The target is a winged helix-turn-helix domain-containing protein from Enterobacterales.

Target sequence: MQNDETDMHMDDRIYGFVLDENTLFKIDTRKILFYSEDNFDQSIFFKAISLNETQARLLIYLLTYRHNIVINKNDILKGVWDEFDMSSSNQRLWQTVNILRRKLKSAGLAYDLISNERGHGYSIDGGRIKVLHIY

Starting minibinder sequence: DEEIKIAKMLLKKKKKLEKIIKKYFDDPEEIKIILRLALFFFFDAEDSKLPIVRLSDSDLSKEKLKELFKALNKALKEQ

This is the structural model for those sequences.
Amino acid sequence: MQNDETDMHMDDRIYGFVLDENTLFKIDTRKILFYSEDNFDQSIFFKAISLNETQARLLIYLLTYRHNIVINKNDILKGVWDEFDMSSSNQRLWQTVNILRRKLKSAGLAYDLISNERGHGYSIDGGRIKVLHIY
Amino acid sequence: DEEIKIAKMLLKKKKKLEKIIKKYFDDPEEIKIILRLALFFFFDAEDSKLPIVRLSDSDLSKEKLKELFKALNKALKEQ
């Protein structure tokens, strides 16, 4: 229910989410951005993985409610699909979460951000998440 | 060829940006995040100016953040 509207009232817009020290989700471009170095051969690795609109909305929704013990699947369906006049289903949610998991892993994220809470919804491993605000 | 040229340019930018950021932050994690933000902007080239960005748990003053991002933007535009 509470979505930290007090923080949004402080005119801080969100630029993106730091998912770990190497990985950034940039909202306006819908990209997962990864940077790392191989110290021994001085290689620099950049990856940019694009999300479509629904995938980005789902990721934003999950990150927004990351403090919830369980993010309820019916609330996700409403917030990500129904409010945007899209048909929704548990299968569509499941498929989109799996796509997000694959894209996060492909980008280089070193941990499982999204966990299945069987029958109820999903949870977010939010301990590494930092919010980047635009001034 | 093209990829090697871009990688050398990126490494040169990385060193310059990192030196600037280290004037404002001591925490290696914060340094890495801000550096990556600037490098992603340089690599993606989507905006004409890197916006002033604050980490949610940073205690750096607003004035120091403005100084930092002014310096970062200057460095990002230099050849």
């Amino acid at each position: 229910m509470q979505n930290d509207e007090t923080d949004m009232h402080m005119d801080d817009r969100i630029y993106g989410f730091v998912l770990d020290e190497n990985t950034l989700f940039k909202i306006d471009t819908r990209k997962i951005l990864f940077y790392s170095e191989d110290n021994f051969d001085q290689s620099i690795f950049f990856k940019a993985i694009s999300l479509n609109e629904t995938q980005a909305r789902l990721l934003i929704y999950l990150l927004t409610y990351r403090h919830n013990i369980v993010i309820n699947k019916n609330d996700i369906l409403k917030g990500v699909w129904d409010e945007f006049d899209m048909s929704s289903s548990n299968q569509r949610l499941w498929q989109t979460v799996n796509i997000l998991r694959r894209k996060l892993k492909s980008a280089g994220l070193a941990y499982d951000l999204i966990s299945n809470e069987r029958g109820h919804g999903y949870s977010i491993d939010g301990g590494r998440i930092k919010v980047l605000h635009i001034y | 060829d093209e990829e090697i040229k871009i990688a050398k340019m990126l490494l040169k930018k990385k060193k310059k940006l990192e030196k600037i950021i280290k004037k404002y932050f001591d925490d290696p994690e914060e340094i890495k995040i801000i550096l990556r933000l600037a490098l992603f902007f340089f690599f993606d080239a989507e905006d004409s100016k890197l916006p002033i960005v604050r980490l949610s748990d940073s205690d750096l003053s607003k004035e120091k953040l403005k100084e930092l991002f002014k310096a970062l933007n200057k460095a990002l535009k230099e050849q």

All structures and effects described here are computational predictions, not experimental measurements.

## Step 1: positions 52 and 62

What happens when the binder changes from I to V at position 52 and K to E at position 62?

The variant matches the parent sequence in silico and is not kept. Both positions still touch target Y135, and position 52 retains a backbone hydrogen bond to it, which needs no particular side chain.

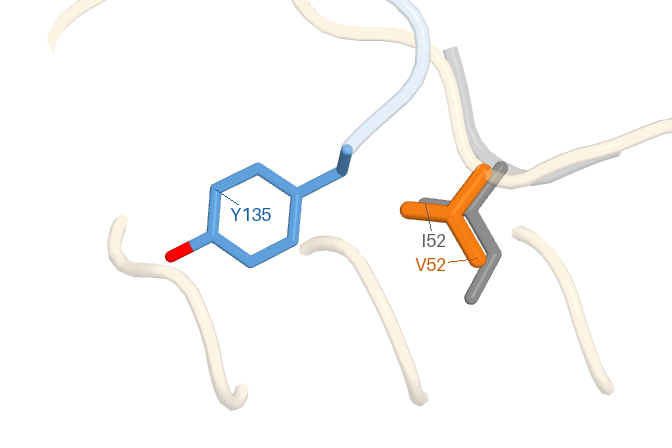
I to V at position 52 beside target Y135, with the old side chain gray, the new one orange and the target blue. These views use one predicted model apiece and draw its polar contacts as dashes; the description keeps to bonds found in a majority of the models.

## Step 2: positions 36 and 54

How about R to Y at position 36 with R to V at position 54?

This pair underperforms in silico and is dropped. Binder Y36 lacks the arginine's hydrogen bonds to target N22 and the E21 backbone. Binder V54 keeps its backbone bond to target H133 but loses a salt bridge to D12 and contact with Y135. Either change could be responsible.

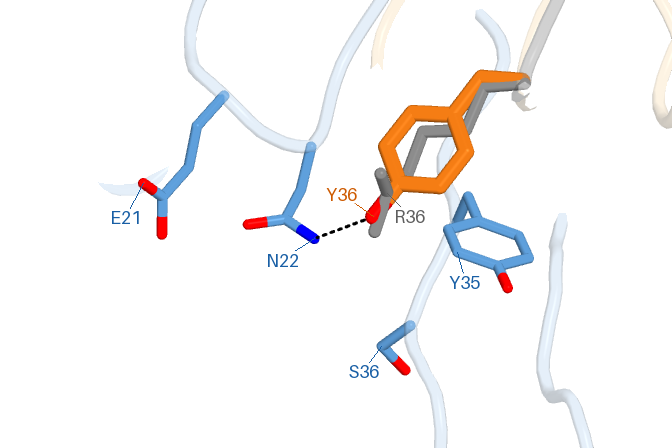
R to Y at position 36, with target E21, N22 and Y35.

## Step 3: position 11

What does L to W at position 11 do?

It outperforms the parent sequence in silico and is carried forward. In the binder's first helix, L11 touches only target I44, whereas W11 also reaches E37, N39, Q42 and S43. The broad ring probably covers surface that leucine cannot, and binder A7 gains a backbone hydrogen bond to target I44.

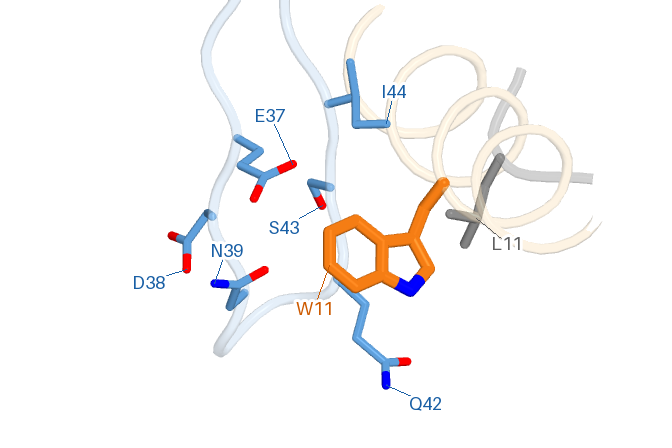
L to W at position 11, with target E37, N39, Q42, S43 and I44.

## Step 4: position 33

How does I to R at position 33 fare?

It underperforms in silico, so I33 stays. This residue in the binder's second helix rests against target V18 and K130. Arginine gives up V18 and brings a positive charge close to K130, likely trading a nonpolar contact for repulsion.

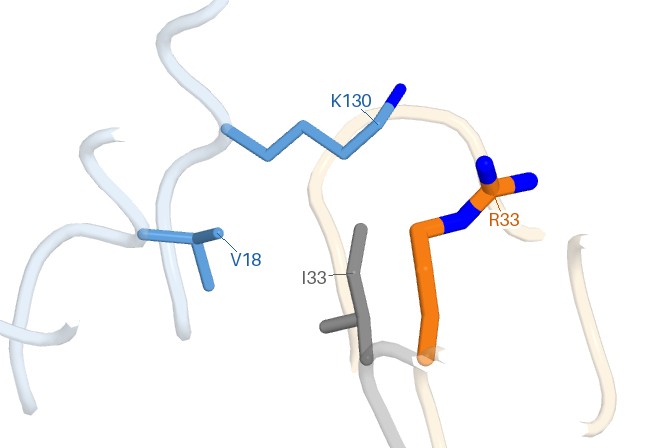
I to R at position 33, with target V18 and K130.

## Step 5: position 36

What follows from R to Q at position 36?

The variant underperforms in silico and is set aside. Glutamine keeps target Y35 and hydrogen bonds to the backbone at D20 and E21, but loses the bond to N22, as tyrosine does. Arginine's reach and charge may suit this acidic neighborhood better.

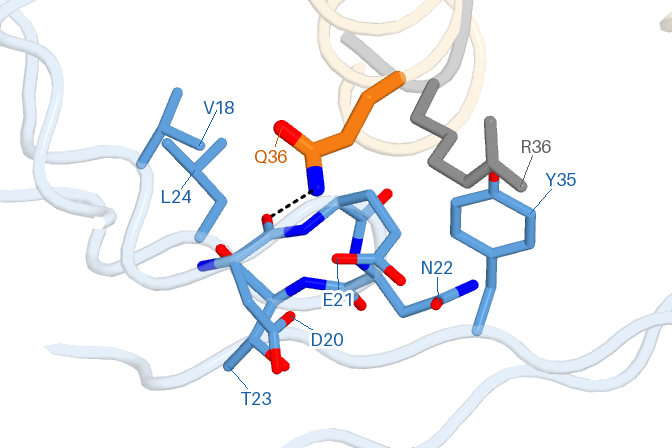
R to Q at position 36, with target D20, E21, N22 and Y35.

## Step 6: positions 53 and 56

What if V to I at position 53 accompanies S to E at position 56?

Together they outperform the parent sequence in silico, and both are kept. On the binder's strand, I53 offers a larger nonpolar group to the same target residues, Y15 and L132. Binder E56 keeps its hydrogen bonds to target V131 and adds a salt bridge to R66, while binder D57 loses one to target K130. The credit cannot be divided between the changes.

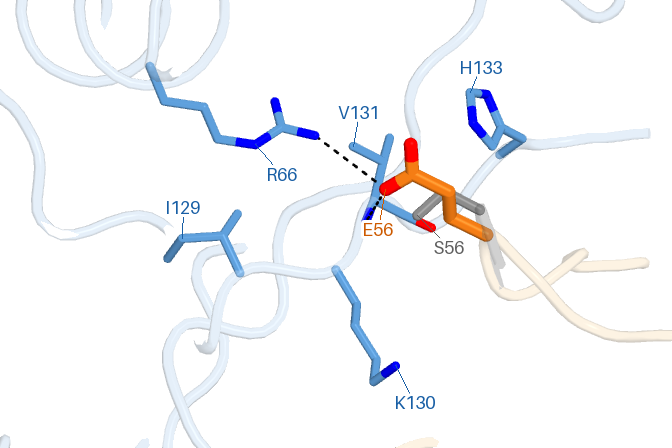
S to E at position 56, with target R66 and V131.

## Step 7: positions 52 and 56

Where do I to F at position 52 and E to L at position 56 lead?

The design underperforms by a wide margin in silico and is discarded. Binder F52 preserves the contacts with target Y135, but L56 loses the R66 salt bridge and the hydrogen bonds to V131, which it only grazes. That points to position 56, without isolating it.

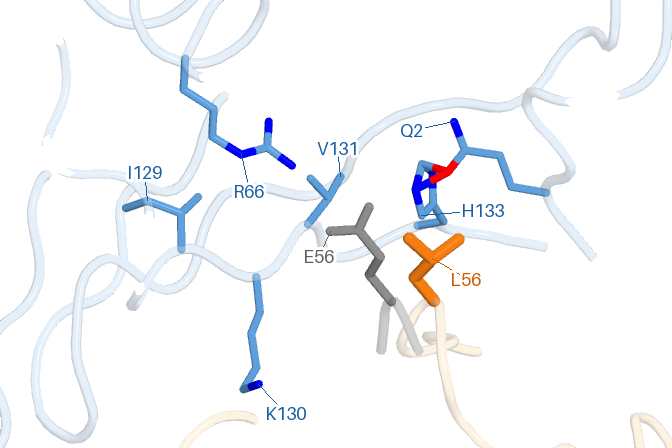
E to L at position 56, with target R66, V131 and H133.

## Step 8: positions 52 and 62

How do I to V at position 52 and K to E at position 62 behave in the current parent sequence?

They perform on a par with it in silico and are not adopted. Both binder positions maintain their contacts with target Y135.

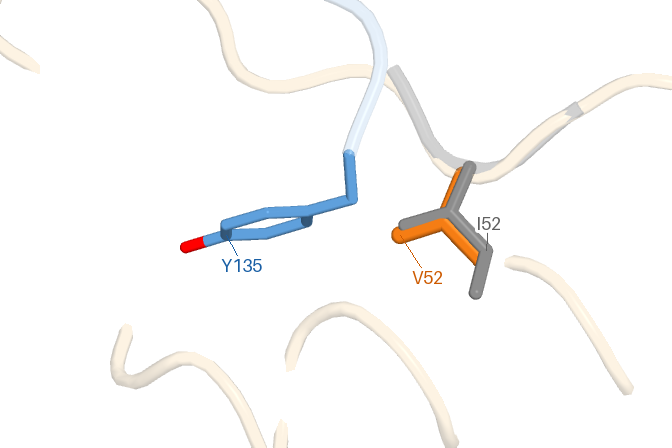
I to V at position 52, with target Y135.

## Step 9: positions 7 and 62

What comes of A to V at position 7 plus K to Q at position 62?

The result is about level in silico, so the parent sequence stands. Binder V7 keeps the backbone bond to target I44 but leaves S43 and F45, and binder Q62 has no lasting target contact. The binder also shifts: its E2 gains a salt bridge to target K47, while its K32 loses one to target E21. Gains and losses may cancel.

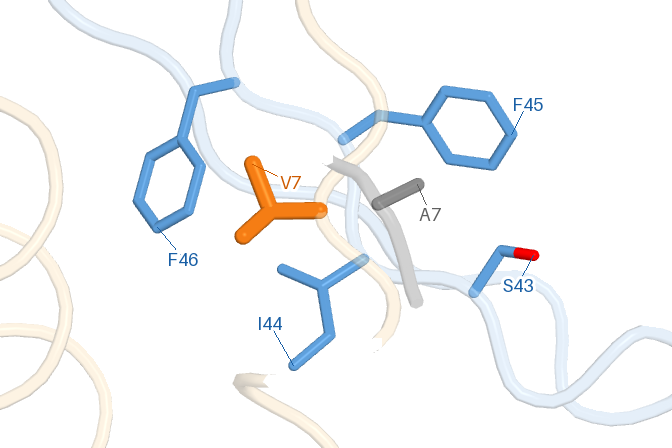
A to V at position 7, with target S43, I44 and F45.

## Step 10: positions 8 and 46

What is the effect of K to Y at position 8 and E to L at position 46?

The pair underperforms heavily in silico and is dropped. Binder K8 hydrogen bonds to the backbone of target D41, whereas Y8 merely brushes Q42. In a binder loop, E46 forms a salt bridge with target K26, despite lying near the like-charged D28, and leucine finds no stable partner. Either lost polar contact could matter.

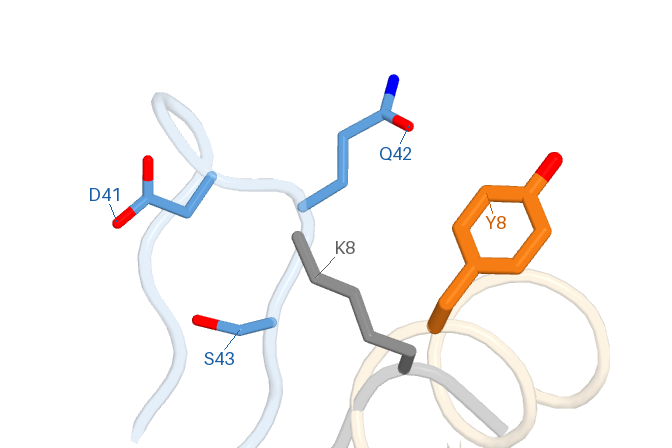
K to Y at position 8, with target D41, Q42 and S43.

## Step 11: positions 7 and 54

And A to R at position 7 with R to L at position 54?

This combination underperforms in silico and is not retained. Binder R7 lies against target S43, I44 and F45 but lacks alanine's backbone bond to I44. Binder L54 keeps its backbone bond to target H133, while its side chain meets Y135 instead of H133. The cost may arise at either site.

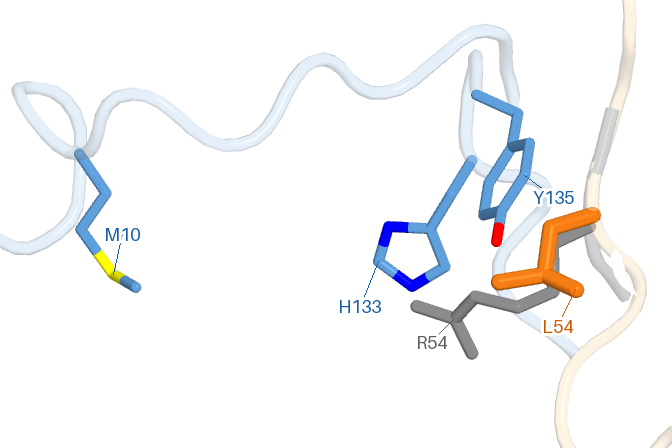
R to L at position 54, with target H133 and Y135.

## Step 12: positions 53 and 56

What do I to Q at position 53 and E to D at position 56 bring?

They greatly underperform the parent sequence in silico and are rejected. Polar Q53 in the binder loses target Y15 and L132. Binder D56 still touches target V131, but without the hydrogen bonds or the R66 salt bridge. The strand and adjoining loop probably sit less well, even though the negative charge is preserved.

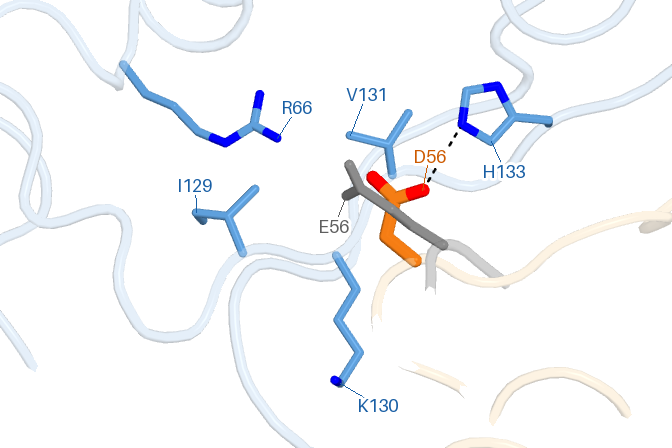
E to D at position 56, with target R66 and V131.

## Step 13: positions 39 and 46

How does the binder respond to L to F at position 39 and E to I at position 46?

It underperforms sharply in silico, and neither change is kept. Binder F39 adds target Y35 and I44 to the existing F46 contact, but binder I46 loses the salt bridge to target K26. As in step 10, losing that bridge is a plausible cause, though neither step tests it alone.

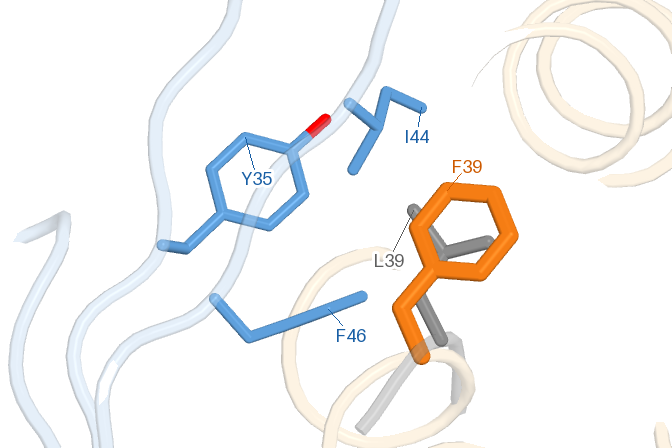
L to F at position 39, with target Y35, I44 and F46.

## Step 14: positions 39 and 62

What about L to V at position 39 alongside K to E at position 62?

The variant underperforms in silico, leaving the parent sequence in place. Binder V39 touches target Y35 as well as F46, and binder E62 adds a hydrogen bond to target Y135. These contacts do not explain the decline, although valine is generally less suited to a helix than leucine.

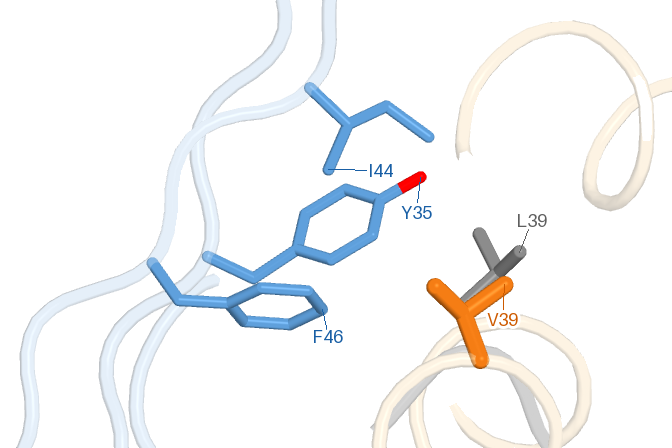
L to V at position 39, with target Y35, I44 and F46.

## Step 15: positions 43 and 55

What results from F to Y at position 43 and L to I at position 55?

The pair outperforms the parent sequence in silico and is carried forward. Binder Y43 still meets target F46, while binder I55 reaches target L132 as well as K130. Binder L37 gains target L24 and L132, and binder P51 gains target I134. Fuller nonpolar contact may outweigh the loss of the salt bridge from binder E56 to target R66, but neither change is tested separately.

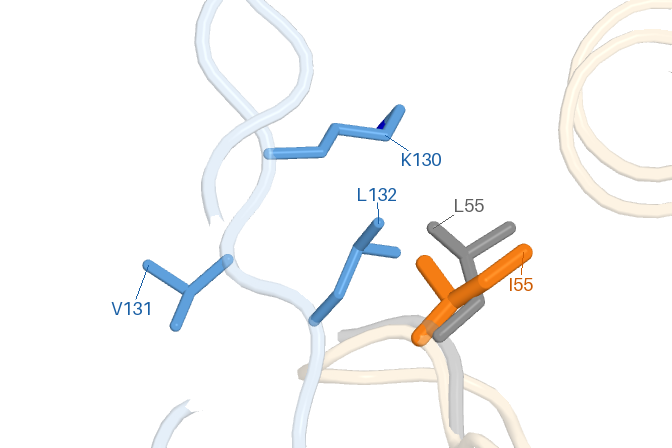
L to I at position 55, with target K130, V131 and L132.

## Step 16: position 52

What does I to V at position 52 do by itself?

It roughly ties with the parent sequence in silico, and I52 stays. The contacts with target Y135 persist. Binder E56 regains its bridge to target R66 but stops resting on H133, and binder P51 loses target I134.

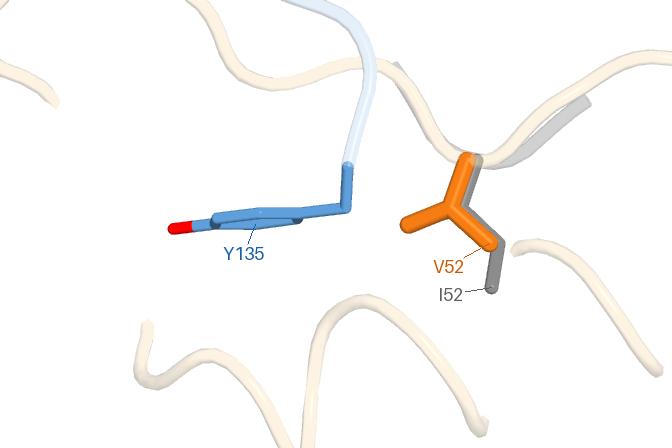
I to V at position 52, next to target Y135.

## What the target wants

Which design comes out best?

The design from step 15 far outperforms the starting sequence in silico, with a confidently predicted interface. It carries L to W at position 11, F to Y at position 43, V to I at position 53, L to I at position 55 and S to E at position 56.

Final sequence: DEEIKIAKMLWKKKKKLEKIIKKYFDDPEEIKIILRLALFFFYDAEDSKLPIIRIEDSDLSKEKLKELFKALNKALKEQ

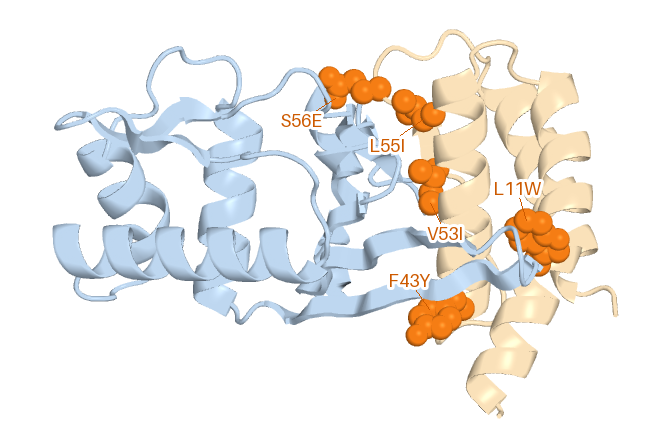
The final complex, with the target pale blue, the binder pale orange and side chains that differ from the start as orange spheres.

What do the predictions favor in a binder?

They favor broad nonpolar coverage. The clearest case is tryptophan at binder position 11, spread over the target from E37 to I44. Binder L10, L39, F40 and Y43 gather around target F46, binder I33 covers target V18, and binder L37, I53 and I55 share the surface around target Y15 and L132.

They also favor backbone pairing of binder positions 52, 54 and 56 with target Y135, H133 and V131, supported by polar side chains. Arginine is preferred at binder position 36, beside target E21 and N22. Binder K8, E46, R54 and E56 appear worth keeping, though that evidence comes from paired changes. Position 52 accepts isoleucine or valine, and position 62 seems fairly tolerant.

The predictions disfavor arginine at binder position 33, near target K130, and glutamine at position 36. Less certainly, they argue against a polar residue at 53, leucine or aspartate at 56, nonpolar residues at 46 and valine at 39.